The site on this target, a CVNH domain-containing protein from Burkholderiales, posed a problem of mixed chemistry. Acidic and basic side chains lay among aliphatic and aromatic ones, spread over helices, strands and loops. A binder had to cover the nonpolar surface while leaving the charges around it either paired or exposed to water.

Target sequence: MQSLTSLIHRSLAAWALALPLIPIHAAEPLSCPALASAVQIDACPSDEQLRGGFVGYCSDNRRLYAADHDTCSRFENYRKLKNVALWEAGADGAWQGYLSCDVPRERLQAARVQSVTVSRQGTVTRVACQYGIAGGDENDTLTLAHRTKARCAVVDPPACTADPGACRVRCE

Starting design, a 79-residue minibinder: DEEEDFRRFLRLFLEYPDFREAFLIFDDDGYEEGLDKLDEALNRDDDDLDDDLKRRYRRVFFRYYRFFRDIYRRYFRRR

Predicted structure:
Amino acid sequence: MQSLTSLIHRSLAAWALALPLIPIHAAEPLSCPALASAVQIDACPSDEQLRGGFVGYCSDNRRLYAADHDTCSRFENYRKLKNVALWEAGADGAWQGYLSCDVPRERLQAARVQSVTVSRQGTVTRVACQYGIAGGDENDTLTLAHRTKARCAVVDPPACTADPGACRVRCE
Amino acid sequence: DEEEDFRRFLRLFLEYPDFREAFLIFDDDGYEEGLDKLDEALNRDDDDLDDDLKRRYRRVFFRYYRFFRDIYRRYFRRR
Repeated sequence: MQSLTSLIHRSLAAWALALPLIPIHAAEPLSCPALASAVQIDACPSDEQLRGGFVGYCSDNRRLYAADHDTCSRFENYRKLKNVALWEAGADGAWQGYLSCDVPRERLQAARVQSVTVSRQGTVTRVACQYGIAGGDENDTLTLAHRTKARCAVVDPPACTADPGACRVRCE
Repeated sequence: DEEEDFRRFLRLFLEYPDFREAFLIFDDDGYEEGLDKLDEALNRDDDDLDDDLKRRYRRVFFRYYRFFRDIYRRYFRRR
């Protein structure tokens, strides 16, 4: 009685211990991708598409009651807001952002991370990388963000402030 | 398969107001906020959705943006 039970328990225990002892890896902390490595996923809208969108957007009655009048006062204001394309960076497109089609490629190559923010609303954590050019207007920044269910925190906040490009973020 | 992803996401867009609310935020040039709302809606729909499927749905939403806009205006516009 004890011999058979003891043998079964030893076999089960060894099997159970083997399962917890096969860690795949600790998750690597995230870092902001180089903006120059980003890939445009979709085409920028044509002028015809933007002008058609302008007419449709600005004749919508809900826009008349709630929308910003400046957007509809001139096509150029609408275009500035809607002339964007989806960009992705990192493994499997983990980082995404809508970037202005008016930004030249040279600017994408020169831009560097200026800040990293972690925010959470509901079940979504947003890790946002803000990119700018040295001496540039702080309103002239570009954003790539990673979104996850995991909770995230900056690994070393003083280091992240001192060098945003080296900032690391650990999720879960 | 993009066609299958489109059909699945279209069903979500038609059934759940959260996806339509994400569209309104996005359409009002709240691109980052719209992406947040879209991901929140995807999280509540099915806890088993992986990050790859969510990324593909975000691509479908953007790639077919004008189609979803026309659907919204035709069938879900209030008053």

All structures here were modeled, so every effect on binding is a prediction and not a measurement. A script chose the mutations, and each candidate was built on and compared with the baseline, meaning the best design up to that point. Mutated positions always belong to the binder.

## Candidate 1: tyrosine at 59

Changing R to Y at position 59, in the binder's fourth helix, was computed to be strongly unfavorable. The arginine had lain against target I41 and L86 and formed a salt bridge with target E88, whereas tyrosine only grazed I41. Binder R55 picked up the bridge to E88, but binder N43 lost its hold on target T123. Arginine probably suited this spot because it combines a flexible, greasy stem with a charged tip.

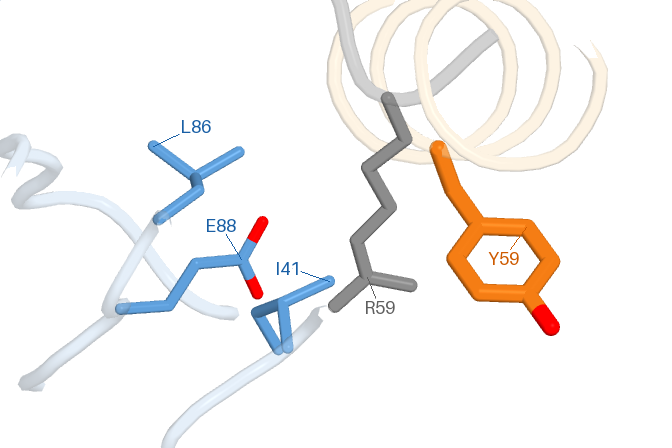
R to Y at binder position 59, with the old side chain in gray, the new one in orange and target I41, L86 and E88 in blue. These views use one predicted model apiece and draw its polar contacts as dashes; only those that persist from model to model count as bonds in the text.

## Candidate 2: glutamate at 59

With R to E at position 59, predicted affinity was far lower. The model could not place this binder reliably, so there were no new contacts to read. Reversing the charge beside target E88 would plausibly turn attraction into repulsion. The starting design remained the baseline.

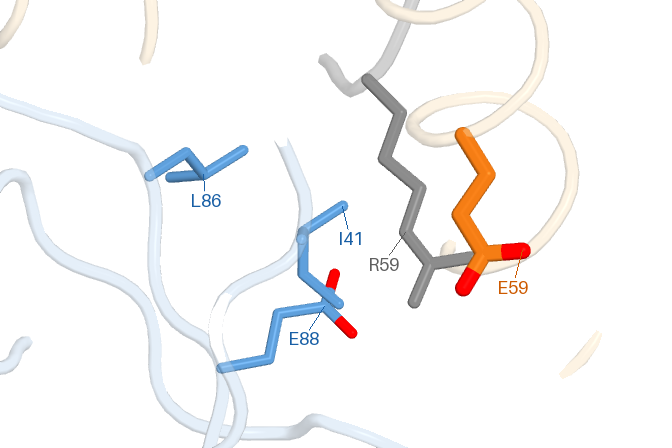
R to E at binder position 59, shown with target I41, L86 and E88.

## Candidate 3: glutamate at 39

The mutation D to E at position 39, in the third helix, was computed to be neutral. Both acids rested against target V124 and R147 without forming a salt bridge, so the extra methylene found nothing new. Some contacts elsewhere dropped away, including the hydrogen bond from binder R58 to target Q96. The baseline stood.

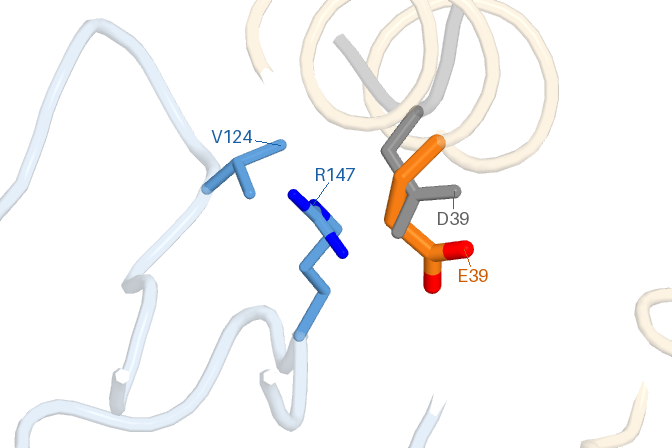
D to E at binder position 39, beside target V124 and R147.

## Candidate 4: positions 43 and 54

Combining N to F at position 43 with K to Y at position 54 left predicted affinity about the same. In the third helix, F43 gave up the asparagine's hydrogen bonds to target T123 and leaned on target V124 and K149. In the fourth, Y54 removed a positive charge near K149 and met target R147. Gains and losses may have canceled, and neither mutation was kept.

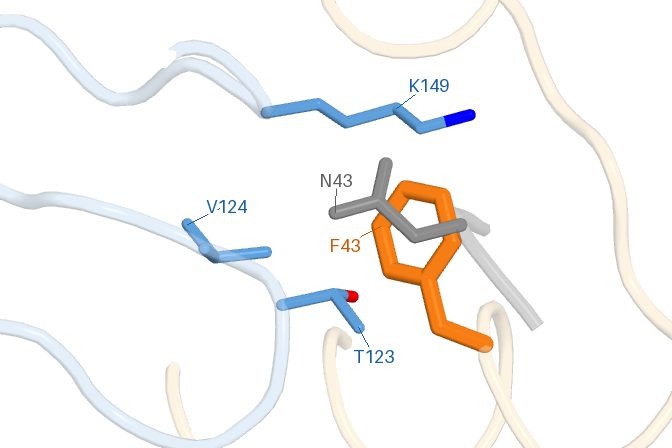
N to F at binder position 43, with target T123, V124 and K149.

## Candidate 5: positions 27 and 39

D to E at position 27 plus D to A at position 39 made the binder about as likely to bind, by the model. In the second helix, D27 had formed a salt bridge with target R63 and a backbone hydrogen bond with target K82. E27 only brushed R63, and the binder shifted, with its E32 finding target Y98 and R126. Alanine at 39 still touched target V124 and R147, suggesting that this contact needed no acid. The baseline did not change.

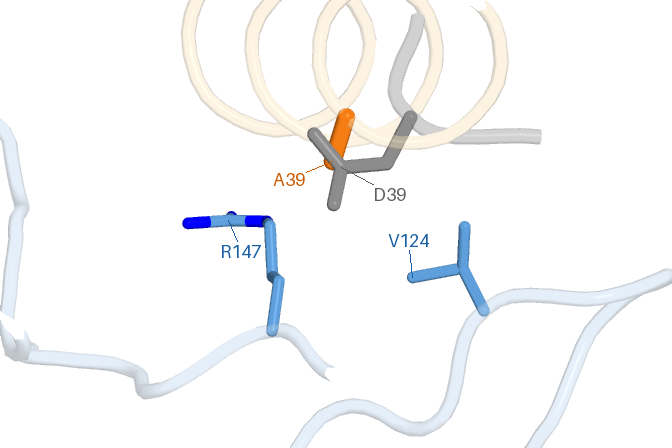
D to A at binder position 39, next to target V124 and R147.

## Candidate 6: positions 62 and 66

Two mutations in the fourth helix, F to H at position 62 and R to Y at position 66, were together computed to be favorable. Histidine kept the phenylalanine's contacts with target A85, L86 and Y98 but no longer touched target D42. Tyrosine lay against target Q49, as arginine had. Elsewhere, binder D28 gained a salt bridge with target R62, and binder R55 gained one with target E88.

The local contacts did not clearly explain the gain, and neither mutation could be credited alone. Both entered the new baseline.

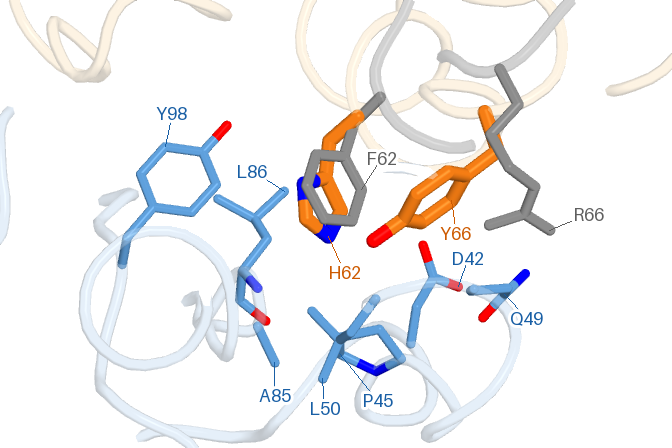
F to H at binder position 62 and R to Y at 66, among target D42, P45, Q49, L50, A85, L86 and Y98.

## Candidate 7: glutamine at 69

Predicted affinity was higher after R to Q at position 69, further along the fourth helix. Arginine had only skimmed target G52 and G53, while glutamine hydrogen-bonded to the G53 backbone. Binder Y66 also settled against G53, binder D27 met target Y57, and binder R77 bonded to target S59. Glycines leave a helix's backbone accessible, and a shorter, neutral side chain may have allowed a closer approach. Q69 was carried forward.

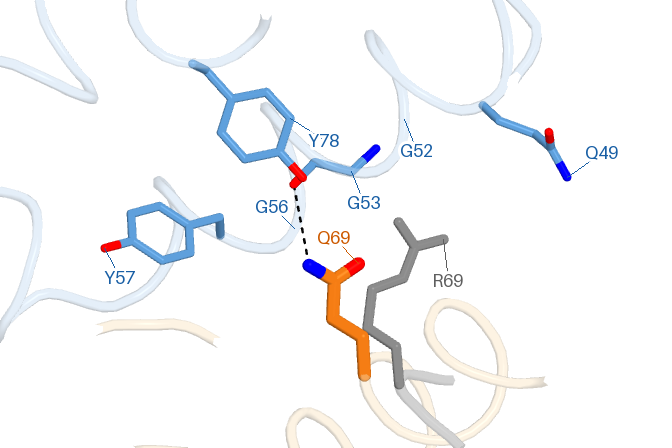
R to Q at binder position 69, with target Q49, G52, G53, G56, Y57 and Y78.

## Candidate 8: positions 62 and 66

By the model, H to I at position 62 together with Y to N at position 66 made the binder far less likely to bind. Isoleucine kept target Y98 but lost A85 and L86. Asparagine scarcely reached target Q49 and no longer covered G53. The shorter side chains probably left this surface underfilled, though their shares of the loss could not be separated. H62 and Y66 stayed.

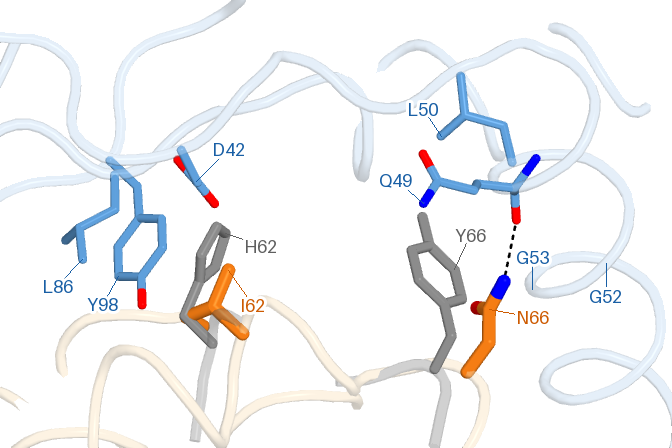
H to I at binder position 62 and Y to N at 66, amid target D42, Q49, L50, G52, G53, L86 and Y98.

## Candidate 9: positions 58 and 73

R to Y at position 58 and R to Y at position 73, both in the fourth helix, gave higher predicted affinity. R58 had hydrogen-bonded to target Q96 but also sat close to the positive target R147. Y58 rested on Q96 without that charge conflict. Y73 kept the arginine's contact with target G56 and added target Y57.

Less repulsion and broader aromatic contact were both plausible causes. The gain came even though binder N43 and Q69 lost hydrogen bonds to target T123 and G53, respectively. This pair joined the baseline.

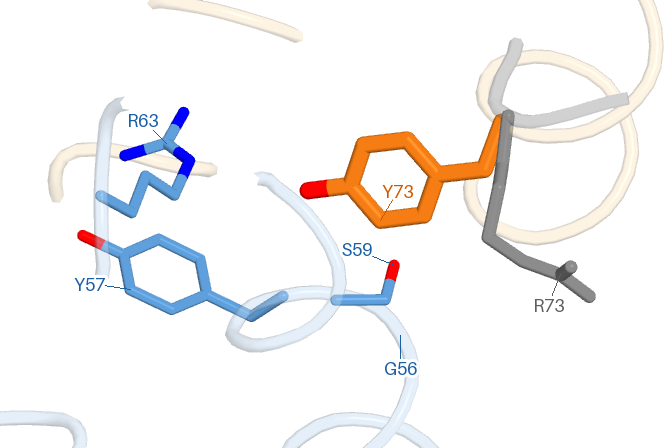
R to Y at binder position 73, with target G56, Y57, S59 and R63.

## Candidate 10: phenylalanine at 66

Y to F at position 66 had no clear effect on predicted affinity. The ring stayed on target Q49 and G53 and also reached P45 and L50, while binder Q69 regained its bond to the G53 backbone. The hydroxyl therefore seemed dispensable, but the added contacts brought no advantage, and tyrosine was retained.

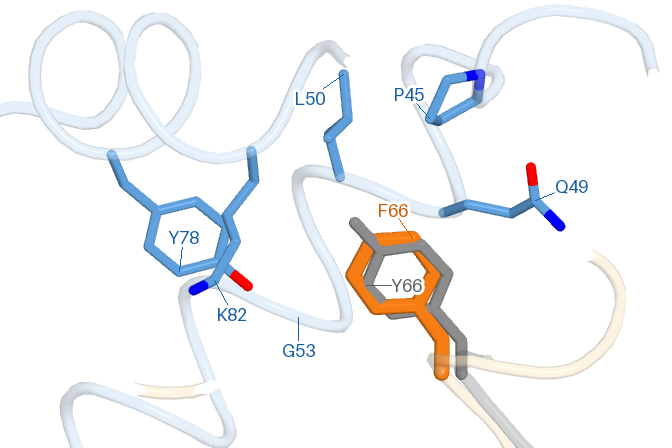
Y to F at binder position 66, near target P45, Q49, L50, G53, Y78 and K82.

## Candidate 11: positions 32 and 66

Pairing E to D at position 32 with Y to F at position 66 was computed to be neutral. In the third helix, the shorter D32 lost the salt bridge to target R147 but kept the backbone hydrogen bond to it and the contact with target T143. F66 again added target P45, and binder R77 lost its bond to target S59. The baseline was left as it was.

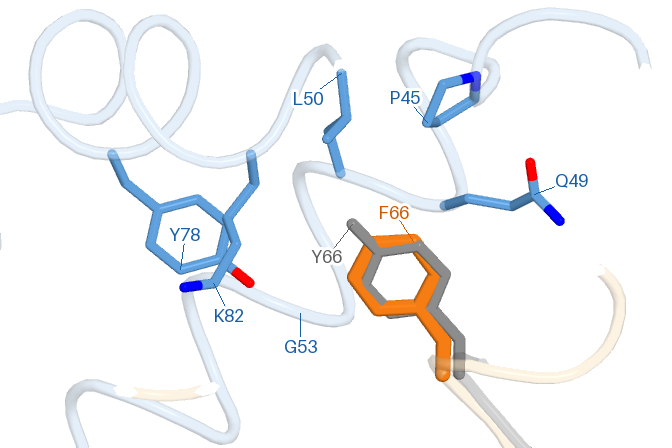
Y to F at binder position 66, drawn with target P45, Q49, L50, G53, Y78 and K82.

## Candidate 12: positions 28 and 31

Predicted affinity was lower with D to N at position 28 and Y to F at position 31. At the end of the second helix, N28 traded a salt bridge with target R63 for a hydrogen bond, while removing a negative charge near target D68. In the third helix, F31 stayed against target V84 and Y98 and touched K82, but had no hydroxyl to bond to the target's L81 backbone. Either lost polar interaction could have mattered, and the pair was dropped.

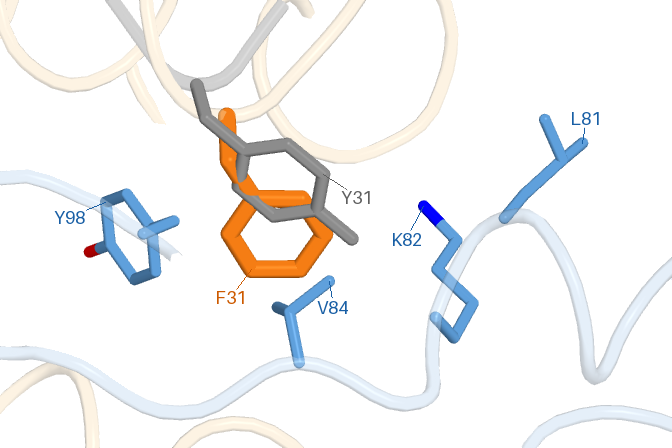
Y to F at binder position 31, with target L81, K82, V84 and Y98.

## Candidate 13: positions 28 and 66

D to N at position 28, this time with Y to F at position 66, left the binder about equally likely to bind, by the model. N28 lost the bridge to target R63 and only brushed target Y57 and K82, while F66 covered target P45, Q49 and G53. The baseline held. Since F66 alone had been neutral, N28 appeared tolerable, which pointed to the missing Y31 hydroxyl as the likelier cause of the previous candidate's loss.

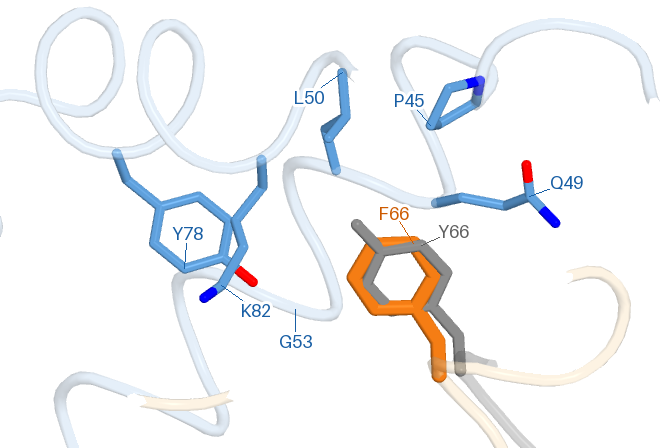
Y to F at binder position 66, alongside target P45, Q49, L50, G53, Y78 and K82.

## Candidate 14: aspartate at 32

On its own, E to D at position 32 left predicted affinity essentially unchanged. The salt bridge to target R147 again disappeared, while the backbone hydrogen bond and the contact with target T143 survived. That bridge apparently contributed little, perhaps because binder D36 also paired with R147. E32 stayed in the baseline.

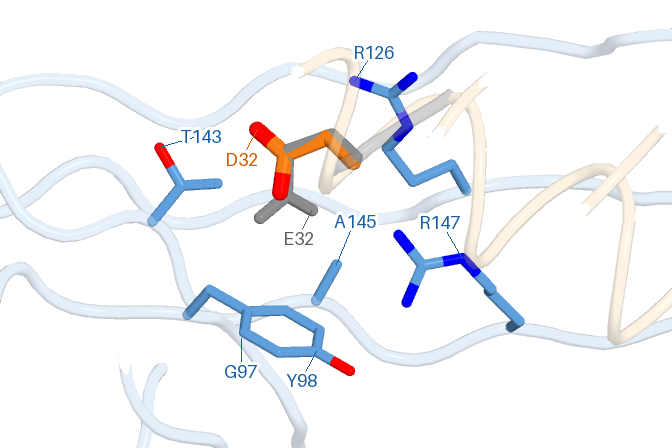
E to D at binder position 32, with target G97, Y98, R126, T143, A145 and R147.

## Candidate 15: asparagine at 47

The loop mutation D to N at position 47 was computed to be neither favorable nor unfavorable. D47 had formed a salt bridge with target K149, whereas N47 made no persistent contact. Elsewhere, binder H62 gained a hydrogen bond to the target's L86 backbone. An ion pair on a loop may be worth little when water competes for both partners. The mutation was not adopted.

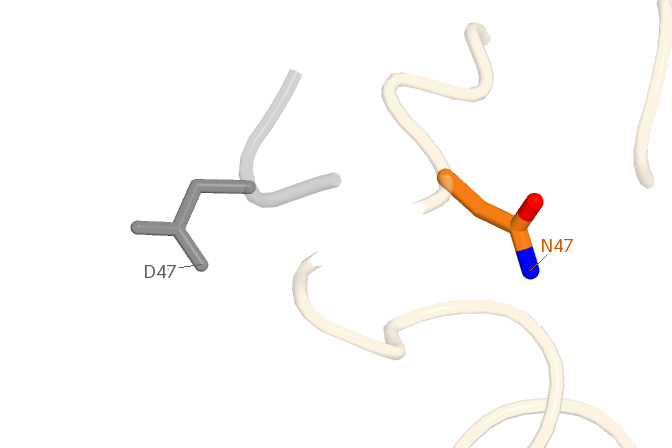
D to N at binder position 47, with the old binder laid onto the new pose and no target residue close enough to draw.

## Candidate 16: positions 39 and 63

Predicted affinity stayed about level with D to N at position 39 and R to K at position 63. N39 touched target V124 and R147, like every other residue tried there. In the fourth helix, K63 remained against target D42 but lost the arginine's salt bridge to it. Binder H62 gained the bond to the target's L86 backbone, and binder R77 lost its bond to target S59. Neither mutation was carried forward.

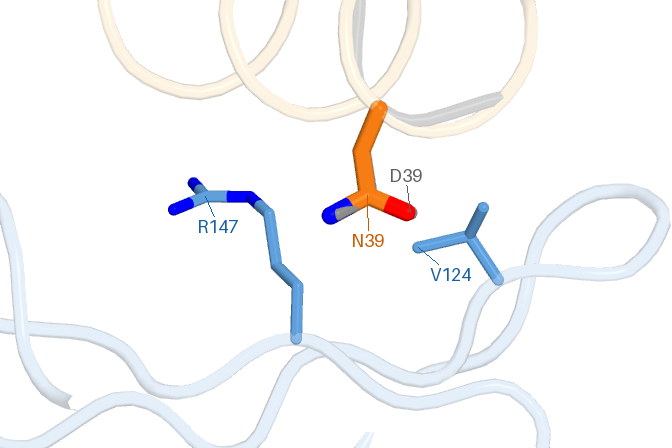
D to N at binder position 39, beside target V124 and R147.

## Candidate 17: positions 32 and 69

E to P at position 32 with Q to G at position 69 was computed to be strongly unfavorable. Proline kept the backbone hydrogen bond with target R147 but lost the salt bridge and the contact with target T143. Glycine gave up the glutamine's light touch on target G52, G53 and Y78. Because aspartate at 32 had lost the same bridge without penalty, that loss was an unlikely explanation. Proline and glycine can both destabilize helices, which may have mattered more, although neither was tested alone.

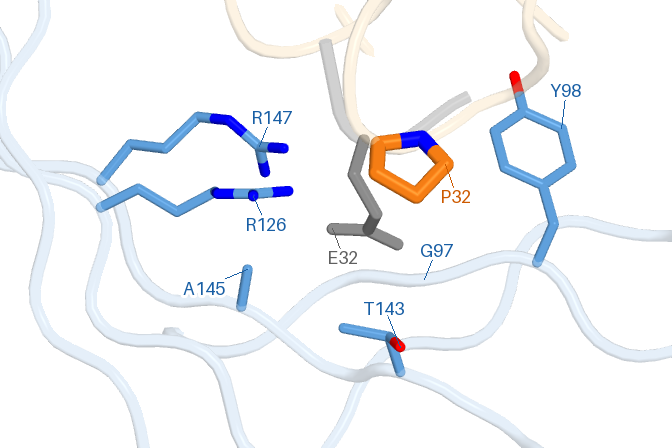
E to P at binder position 32, with target G97, Y98, R126, T143, A145 and R147.

## The overall best design

Candidate 9 finished as the best design, with far higher predicted affinity than the start and a confidently modeled interface. It carried Y58, H62, Y66, Q69 and Y73, all in the fourth helix, and four of them replaced arginines.

Final sequence: DEEEDFRRFLRLFLEYPDFREAFLIFDDDGYEEGLDKLDEALNRDDDDLDDDLKRRYYRVFHRYYYFFQDIYYRYFRRR

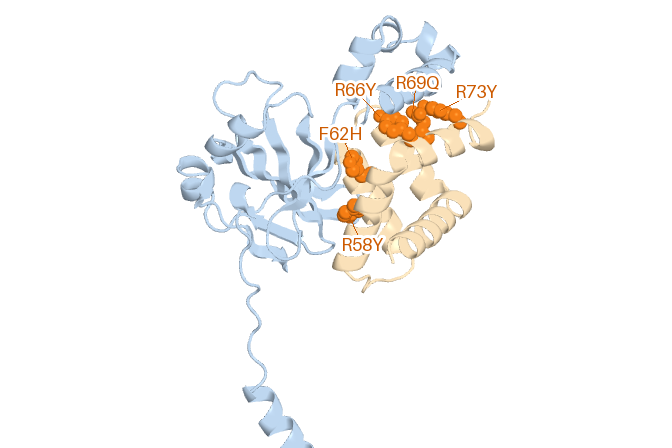
The whole final complex, with the target in pale blue, the binder in pale orange and the side chains that differ from the start as orange spheres.

## What this target wanted

The predictions favored a fourth helix with mostly uncharged side chains facing the target. That meant a ring at 62 over target A85, L86 and Y98, tyrosine or phenylalanine at 66 over target Q49 and G53, and glutamine at 69 by the target's glycines. Tyrosines at 58 and 73, against target Q96 and Y57, were favored as a pair. Position 59 was the clear exception, where arginine, paired with target E88, was strongly preferred to either replacement.

In the third helix, the predictions favored keeping Y31, probably for its hydrogen bond to the target's L81 backbone. Binder acids faced target R63, R126, R147 and K149, but the salt bridges from positions 28, 32 and 47 each appeared expendable, and position 39 accepted every residue tried.

The changes to avoid, by the model, were tyrosine or glutamate at 59, shorter side chains at both 62 and 66, and the combination of proline at 32 with glycine at 69.